A tryptophan in a loop of the endonuclease from Pithovirus LCPAC404 lies beside a helix bearing methionine, tyrosine and charged side chains. This surface was the target for a 66-residue helical minibinder. All structures and outcomes described here came from prediction, and none from experiment.

Target sequence: MHLPIKEIAVRKEIESAFPNIFIFNEGIIISNGENIYYPDMRAHFKMCVFIIEIDEGQHKGYDMKKEKIRIMKIYEAVEKNIVLLRFNPDEYIEDEEIKNSNMTKRYEVLNNKIKEVIDKIKGGYVFSEWLTEYKLFFDDGSKLENDTSICCSGFSITAKRRCLMKVTKEGEFCYRHKSQSTS

Starting binder: NERVREIVELMQLAGYPIDAPELARLLYQAKDPLQMNEIVPRYMRWLKSGEPREAFVAALEEWIRQ

Predicted starting complex, target first:
């Protein structure tokens, strides 16, 4: 897709709630001079850089080692400790249930966390780790209630997660995701 | 400790041409986590500089002790 519609909406909410704090759509030049990282939002403080990333679908398809390597290269470029806040606007699992709270409630939580971080920094708190990472609305590690079912092997584009439709055999695809089968 | 190992391993995976025992030894000398995090960027800058290793390490160790 050409436009991450949810990302744009979240950026506008943060711009409205925290005017003149974040830089948007400006790259950070990383090692080798020609590589540019485009954080969704960043704010530079004396002792740290606060980065906010909108992780649609929790970025579940990503290689997490490569993501951490990329953050280390950003750390080299900015020469300050990094505070990273990842926000998932999509479904997630909490207490063995699928959650999909409305965005108004999510924005309240998001804005409160952003304010908490900014207030800490302005109050003189020093983040001592090279990377401090917060995740909002990510899976908590619990399994869905009655998770004895065999689930479809497909990926749900709408839910931005593995499909939860029941199938009878491991490796099968449900009727909606038959096209994702390679055999 | 765990922080030192994690930093050294991540820098190796990222492709930085570090001397892992040397960097670990320098990081273990840090007085606190803030100093530890100042050692890392200095080492990264030195890697790009081409300056002699012995002079850099000696100067860095002196700075750590101050």
């Amino acid at each position: 897709m050409h436009l991450p519609i949810k990302e744009i909406a979240v950026r506008k909410e943060i711009e409205s709630a925290f005017p003149n704090i974040f830089i948007f759509n400006e790259g950070i030049i990383i090692s080798n001079g020609e590589n540019i990282y485009y954080p969704d939002m960043r704010a530079h403080f004396k002792m740290c850089v606060f980065i906010i990333e909108i992780d649609e679908g929790q970025h579940k398809g990503y290689d997490m080692k490569k993501e951490k390597i990329r953050i280390m290269k950003i750390y080299e470029a900015v020469e300050k400790n990094i505070v990273l806040l990842r926000f998932n606007p999509d479904e997630y699992i909490e207490d063995e249930e699928i959650k999909n709270s409305n965005m108004t409630k999510r924005y309240e939580v998001l804005n409160n966390k952003i304010k908490e971080v900014i207030d800490k920094i302005k109050g003189g708190y020093v983040f001592s780790e090279w990377l401090t990472e917060y995740k909002l609305f990510f899976d908590d590690g619990s399994k869905l209630e009655n998770d004895t079912s065999i689930c479809c092997s497909g990926f749900s584009i709408t839910a931005k997660r593995r499909c939860l439709m029941k199938v009878t055999k491991e490796g099968e695809f449900c009727y909606r995701h038959k096209s994702q089968s390679t055999s | 400790n765990e922080r030192v190992r994690e930093i050294v391993e991540l820098m190796q995976l990222a492709g930085y041409p570090i001397d892992a025992p040397e960097l670990a030894r320098l990081l273990y000398q840090a007085k606190d986590p803030l100093q530890m995090n100042e050692i890392v960027p200095r080492y990264m800058r030195w890697l790009k500089s081409g300056e002699p290793r012995e002079a850099f390490v000696a100067a860095l160790e002196e700075w750590i002790r101050q």

The binder's first helix lay against target residues K68, I69, M72, E129 and W130, and its third against M72, Y75, E76, E79 and the loop from V126 to W130. Each mutant was made from, and compared with, the best design so far, called the incumbent. All changes were to the binder.

The sequence containing M44F was predicted to bind much more tightly and became the incumbent. In the third helix, methionine had rested against the target's M72 and E76. Phenylalanine kept both and reached Y75, while binder P41 gained contact with Y75 and binder K48 settled against E76. A broad, rigid ring probably filled this partly nonpolar surface better than a flexible chain.

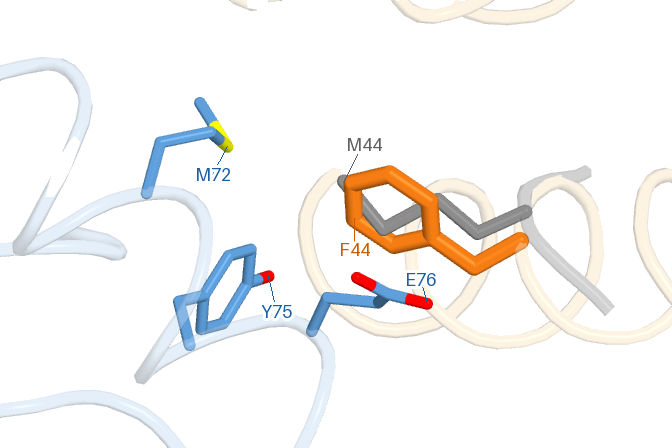
M44F beside M72, Y75 and E76, with the old side chain gray, the new one orange and target residues blue. Each close-up shows one of several predicted models, with close polar atoms joined by dashes; the text follows the consensus of the predictions, so the two can differ.

The predicted affinity of V40Y/K48H came out far behind the incumbent's, and no reliable complex emerged. In the third helix, V40 had touched target Y75, and K48 had formed a salt bridge with target E76. Tyrosine may have been too bulky, and a mostly uncharged histidine would replace lysine poorly, but the effects could not be separated.

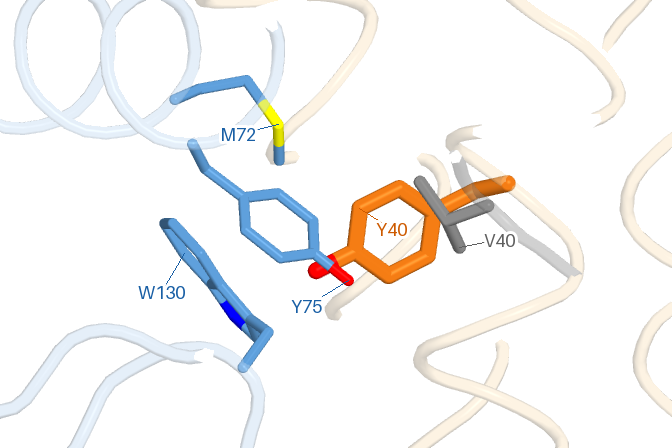
V40Y overlaid on the incumbent's pose, near target M72, Y75 and W130.

E6A/F44M was classified by prediction as strongly affinity-reducing. Alanine removed the first helix's salt bridge to target K68, and the restored methionine lost target Y75, as did binder P41. Undoing M44F plausibly explained much of the decline, leaving the cost of E6A unknown.

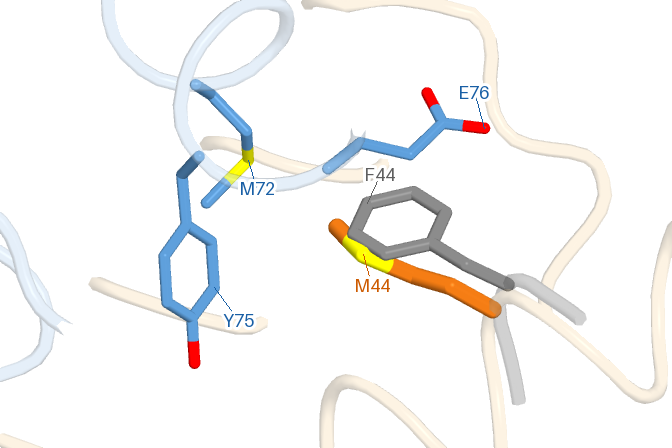
F44M with target M72, Y75 and E76.

The binder with N37P/P41R was expected to outperform the incumbent, and replaced it. At position 37, early in the third helix, proline gave up a hydrogen bond to the backbone of target S128, kept the backbone hydrogen bond to Y75 and contact with W130, and added N81. Where P41 had simply leaned on target Y75, arginine also hydrogen-bonded to Y75 and N81 and lay along E79. Proline is often tolerated near a helix's start, and arginine can donate several hydrogen bonds, but the credit belonged to the pair.

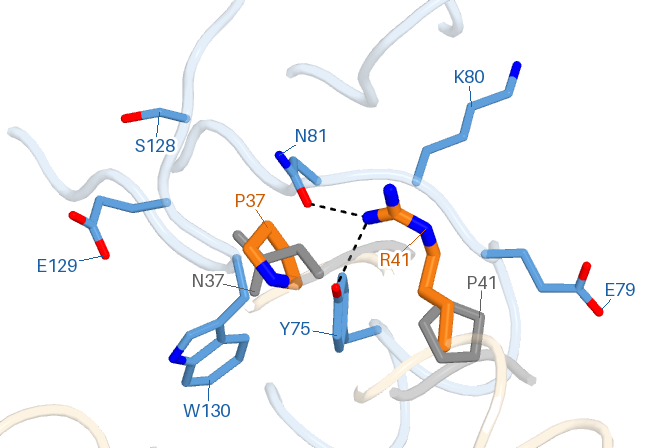
N37P/P41R among target Y75, E79, N81, S128 and W130.

K48R gave a predicted hit comparable to the incumbent and was not retained. Lysine had paired with target E76, whereas arginine bridged both E76 and E79. Exposed salt bridges compete with water, which may explain why the addition brought no evident gain.

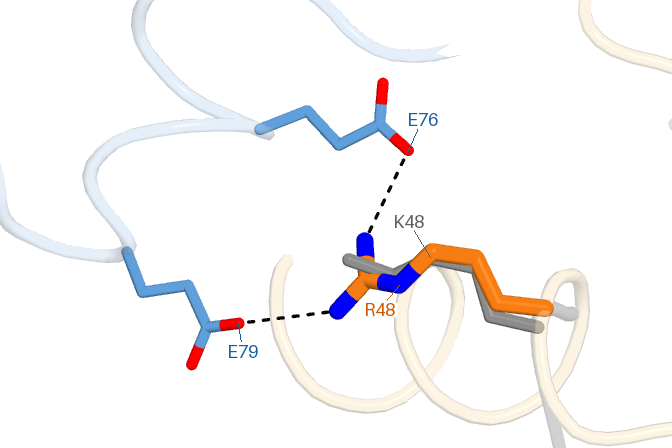
K48R with target E76 and E79.

For L34P/R41K, the prediction was greatly reduced binding. Proline lost the hold that L34, in the third helix, had on target V126 and S128. Lysine only grazed target Y75, without arginine's hydrogen bonds, and binder Y16 lost its hydrogen bond to target E76. Keeping a positive charge at position 41 did not preserve those contacts, although either change could have caused the decline.

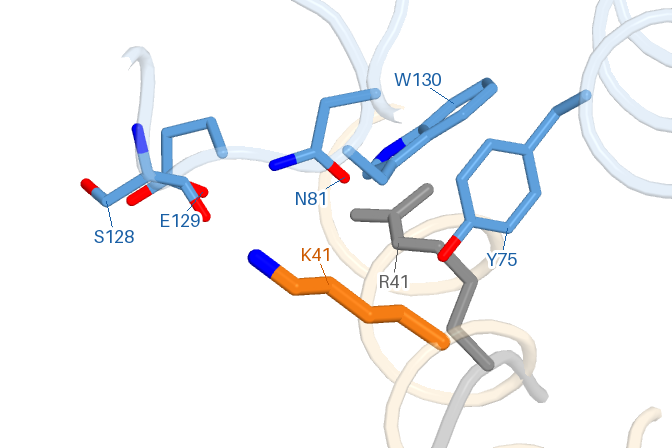
R41K near target Y75, N81 and W130, with the old binder overlaid on the new pose.

The sequence containing W46Y was predicted to bind far more loosely, with no dependable placement on the target. W46, in the third helix, had made no lasting target contact, so the interface offered no explanation. The larger ring may have supported the binder's own fold.

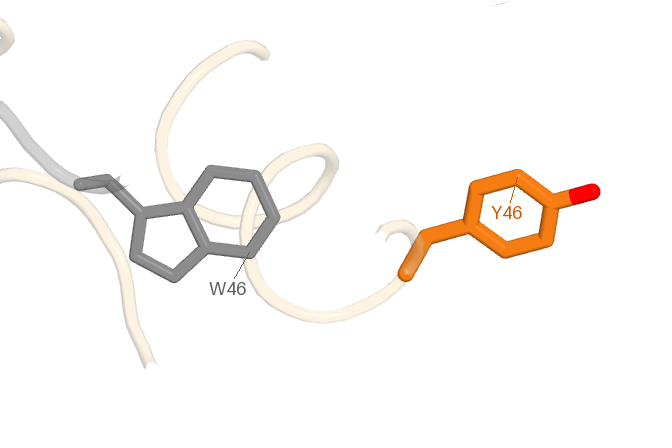
W46Y overlaid on the incumbent's pose, with no target residue near enough to draw.

The computed affinity of I7F fell far behind the incumbent's. Isoleucine in the first helix had sat against target W130, and phenylalanine reached M72 and Y75 as well. More contact was thus no guarantee of improvement, and the ring may have crowded a space better suited to isoleucine.

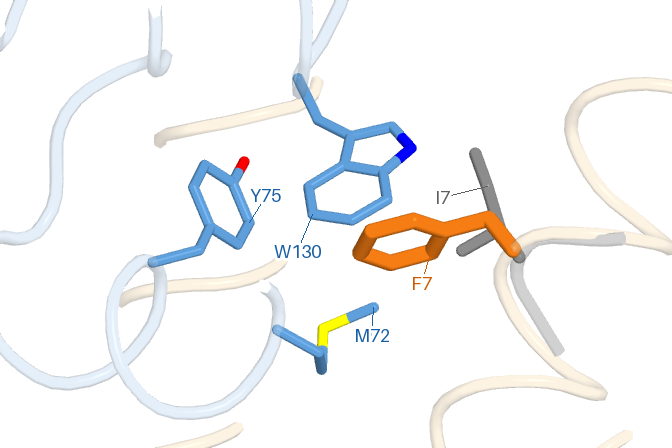
I7F with target M72, Y75 and W130.

F44N was classed as sharply lowering predicted affinity, and its pose was uncertain. A short, polar amide replaced the ring that had covered target M72, Y75 and E76. Together with the methionine results, this suggested that the position needed a broad hydrophobic side chain.

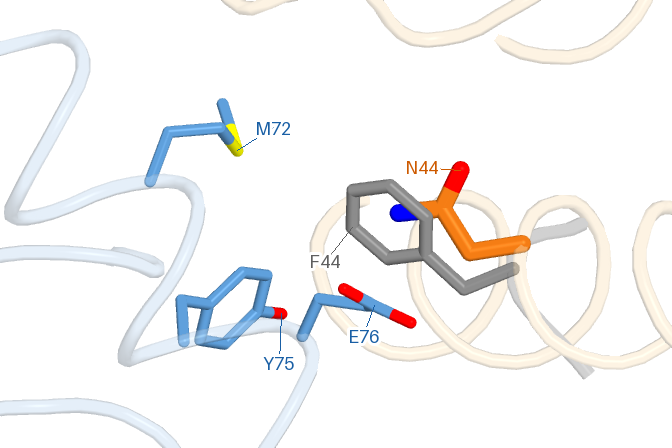
F44N overlaid on the incumbent's pose, beside target M72, Y75 and E76.

In the model, I7T/R45E badly underperformed the incumbent and could not be placed with confidence. Threonine offered less nonpolar surface than the isoleucine that had met target W130. In the third helix, glutamate reversed the charge that had paired with target E79. Either could have been damaging.

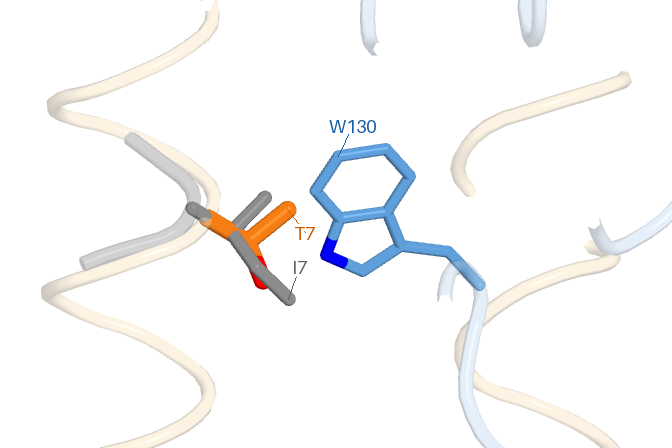
I7T beside target W130.

R3D/I7V was a weaker predicted hit than the incumbent. In the first helix, R3 had formed a salt bridge with target E129, and aspartate put a like charge there instead. Valine, a carbon smaller than isoleucine, only brushed target W130 and M72. Repulsion and looser packing were both plausible causes.

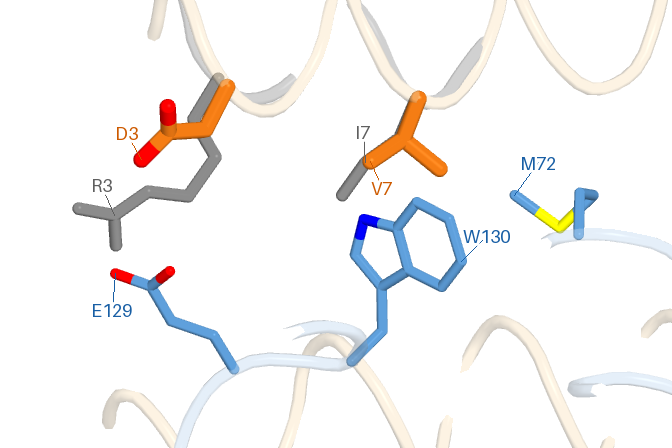
R3D/I7V with target M72, E129 and W130.

The prediction for E38F/R41N was a large loss of binding. In the third helix, E38 had only skimmed target Y75, and phenylalanine found no stable partner. Asparagine touched target E79 but lacked arginine's hydrogen bonds to Y75 and N81. Binder Y16 also lost its hydrogen bond to E76, and binder P37 its contact with W130. The result again hinted at the value of R41 without isolating it.

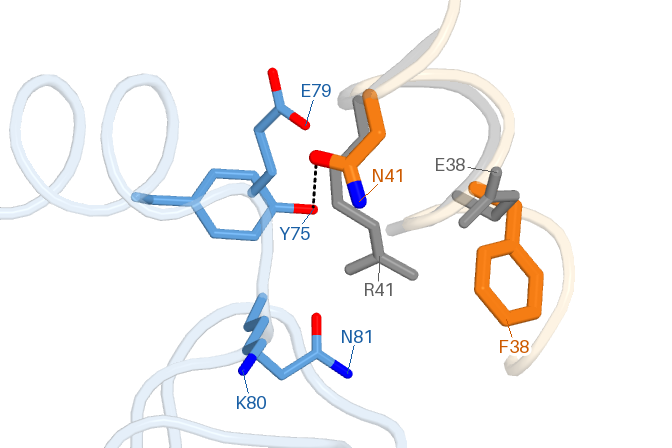
E38F/R41N with target Y75, E79, K80 and N81.

The sequence containing L10M/P33S was expected to bind much less tightly. L10, in the first helix, had nestled among target K68, I69, M72 and W130, whereas methionine retained only K68 and M72. Position 33, in the third helix, remained marginal to target S128, and binder Y16 lost its hydrogen bond to E76. Leucine's branched shape may have fitted better, though losing the rigid proline could also have mattered.

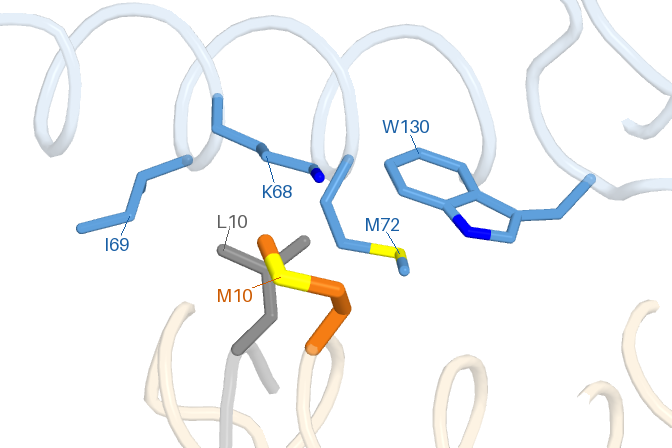
L10M among target K68, I69, M72 and W130.

The predicted affinity of R3K came out about even with the incumbent's, and the change was not carried forward. Lysine kept the salt bridge to target E129 but lost arginine's additional packing there, suggesting that the charge mattered more than the group carrying it.

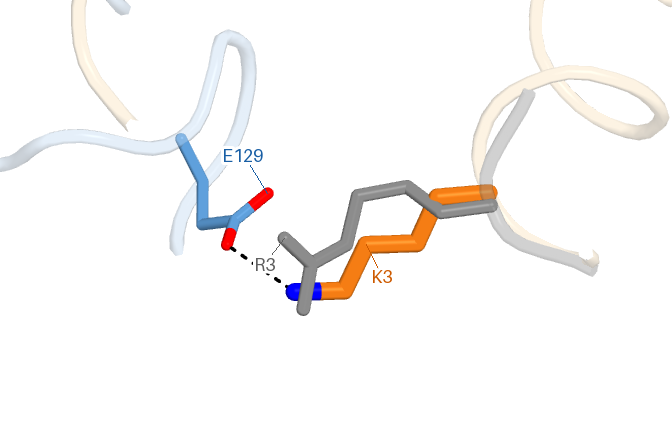
R3K beside target E129.

A14F was computed to be strongly affinity-reducing and yielded no trustworthy pose. Alanine in the first helix had sat directly against target I69. Such close approach probably left no room for a ring.

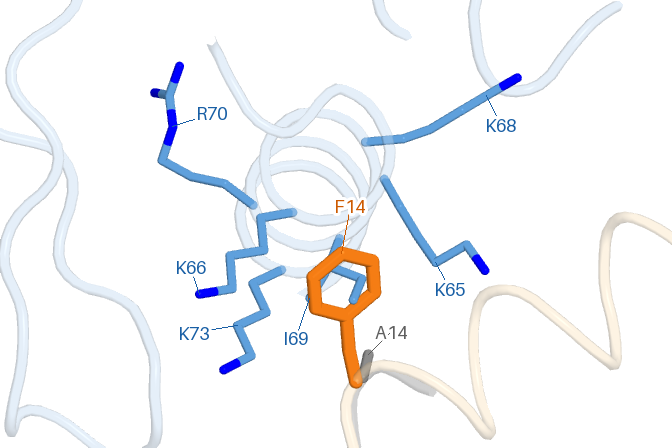
A14F overlaid on the incumbent's pose, near target K65, I69, R70 and K73.

I7L/R45F was predicted to perform far below the incumbent. Leucine still met target W130, but phenylalanine gave up the salt bridge to target E79 and made no persistent contact in return. The lost charge pair was the visible defect, although leucine's different branching may have contributed.

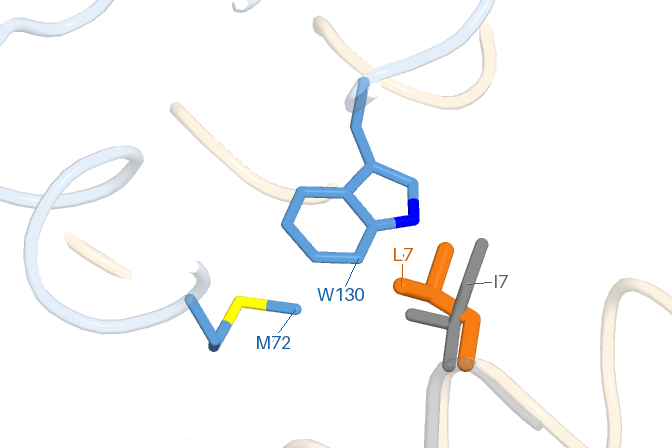
I7L with target M72 and W130.

R3K/R53E was a much weaker predicted hit, without a credible binding pose. Because R3K alone had preserved the pairing with target E129 and been neutral, suspicion fell on R53E or the combination. R53, in the fourth helix, had no regular target contact, so any effect was presumably indirect, through the binder's fold or overall charge.

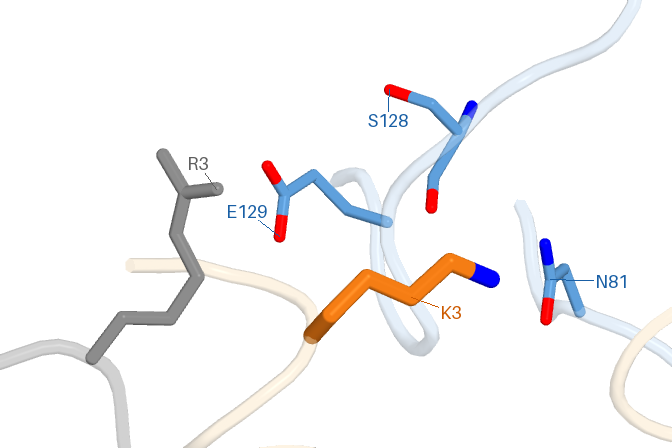
R3K overlaid on the incumbent's pose, near target N81, S128 and E129.

E38Q/K48R was predicted to leave binding essentially unchanged, and the incumbent stood. Glutamine lost the faint contact of E38 with target Y75, while arginine again bridged target E76 and E79. As K48R alone had also been neutral, the charge at position 38 appeared dispensable.

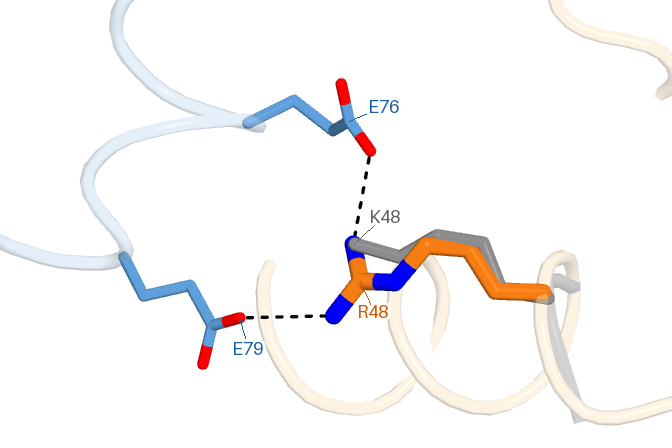
K48R with target E76 and E79.

The best design overall was therefore N37P/P41R/M44F. It was predicted to bind far better than the starting binder, with a confidently modelled interface.

Final binder: NERVREIVELMQLAGYPIDAPELARLLYQAKDPLQMPEIVRRYFRWLKSGEPREAFVAALEEWIRQ

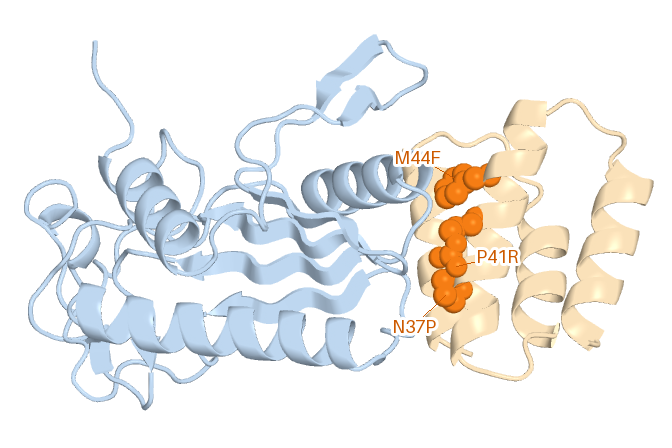
The final complex, with the target pale blue, the binder pale orange and the side chains changed from the start as orange spheres.

The predictions favored a closely fitted hydrophobic center over the target's I69, M72, Y75 and W130. On the binder, this meant an aromatic ring at position 44, isoleucine at 7 and a small residue at 14. Leucine at 10 and 34 and valine at 40 also belonged to the favored surface, although they were only varied alongside other changes. Proline at 37 and arginine at 41 were favored together, with the arginine hydrogen-bonding to target Y75 and N81.

Around this center, the models favored positive charges at binder positions 3, 45 and 48, facing target E129, E79 and E76, with lysine and arginine interchangeable at 3 and 48. They disfavored rings at 7 and 14, a small polar residue at 44, and mutants that placed acids opposite the target's glutamates. They also argued for keeping binder W46, and probably R53, even though neither made lasting contact with the target.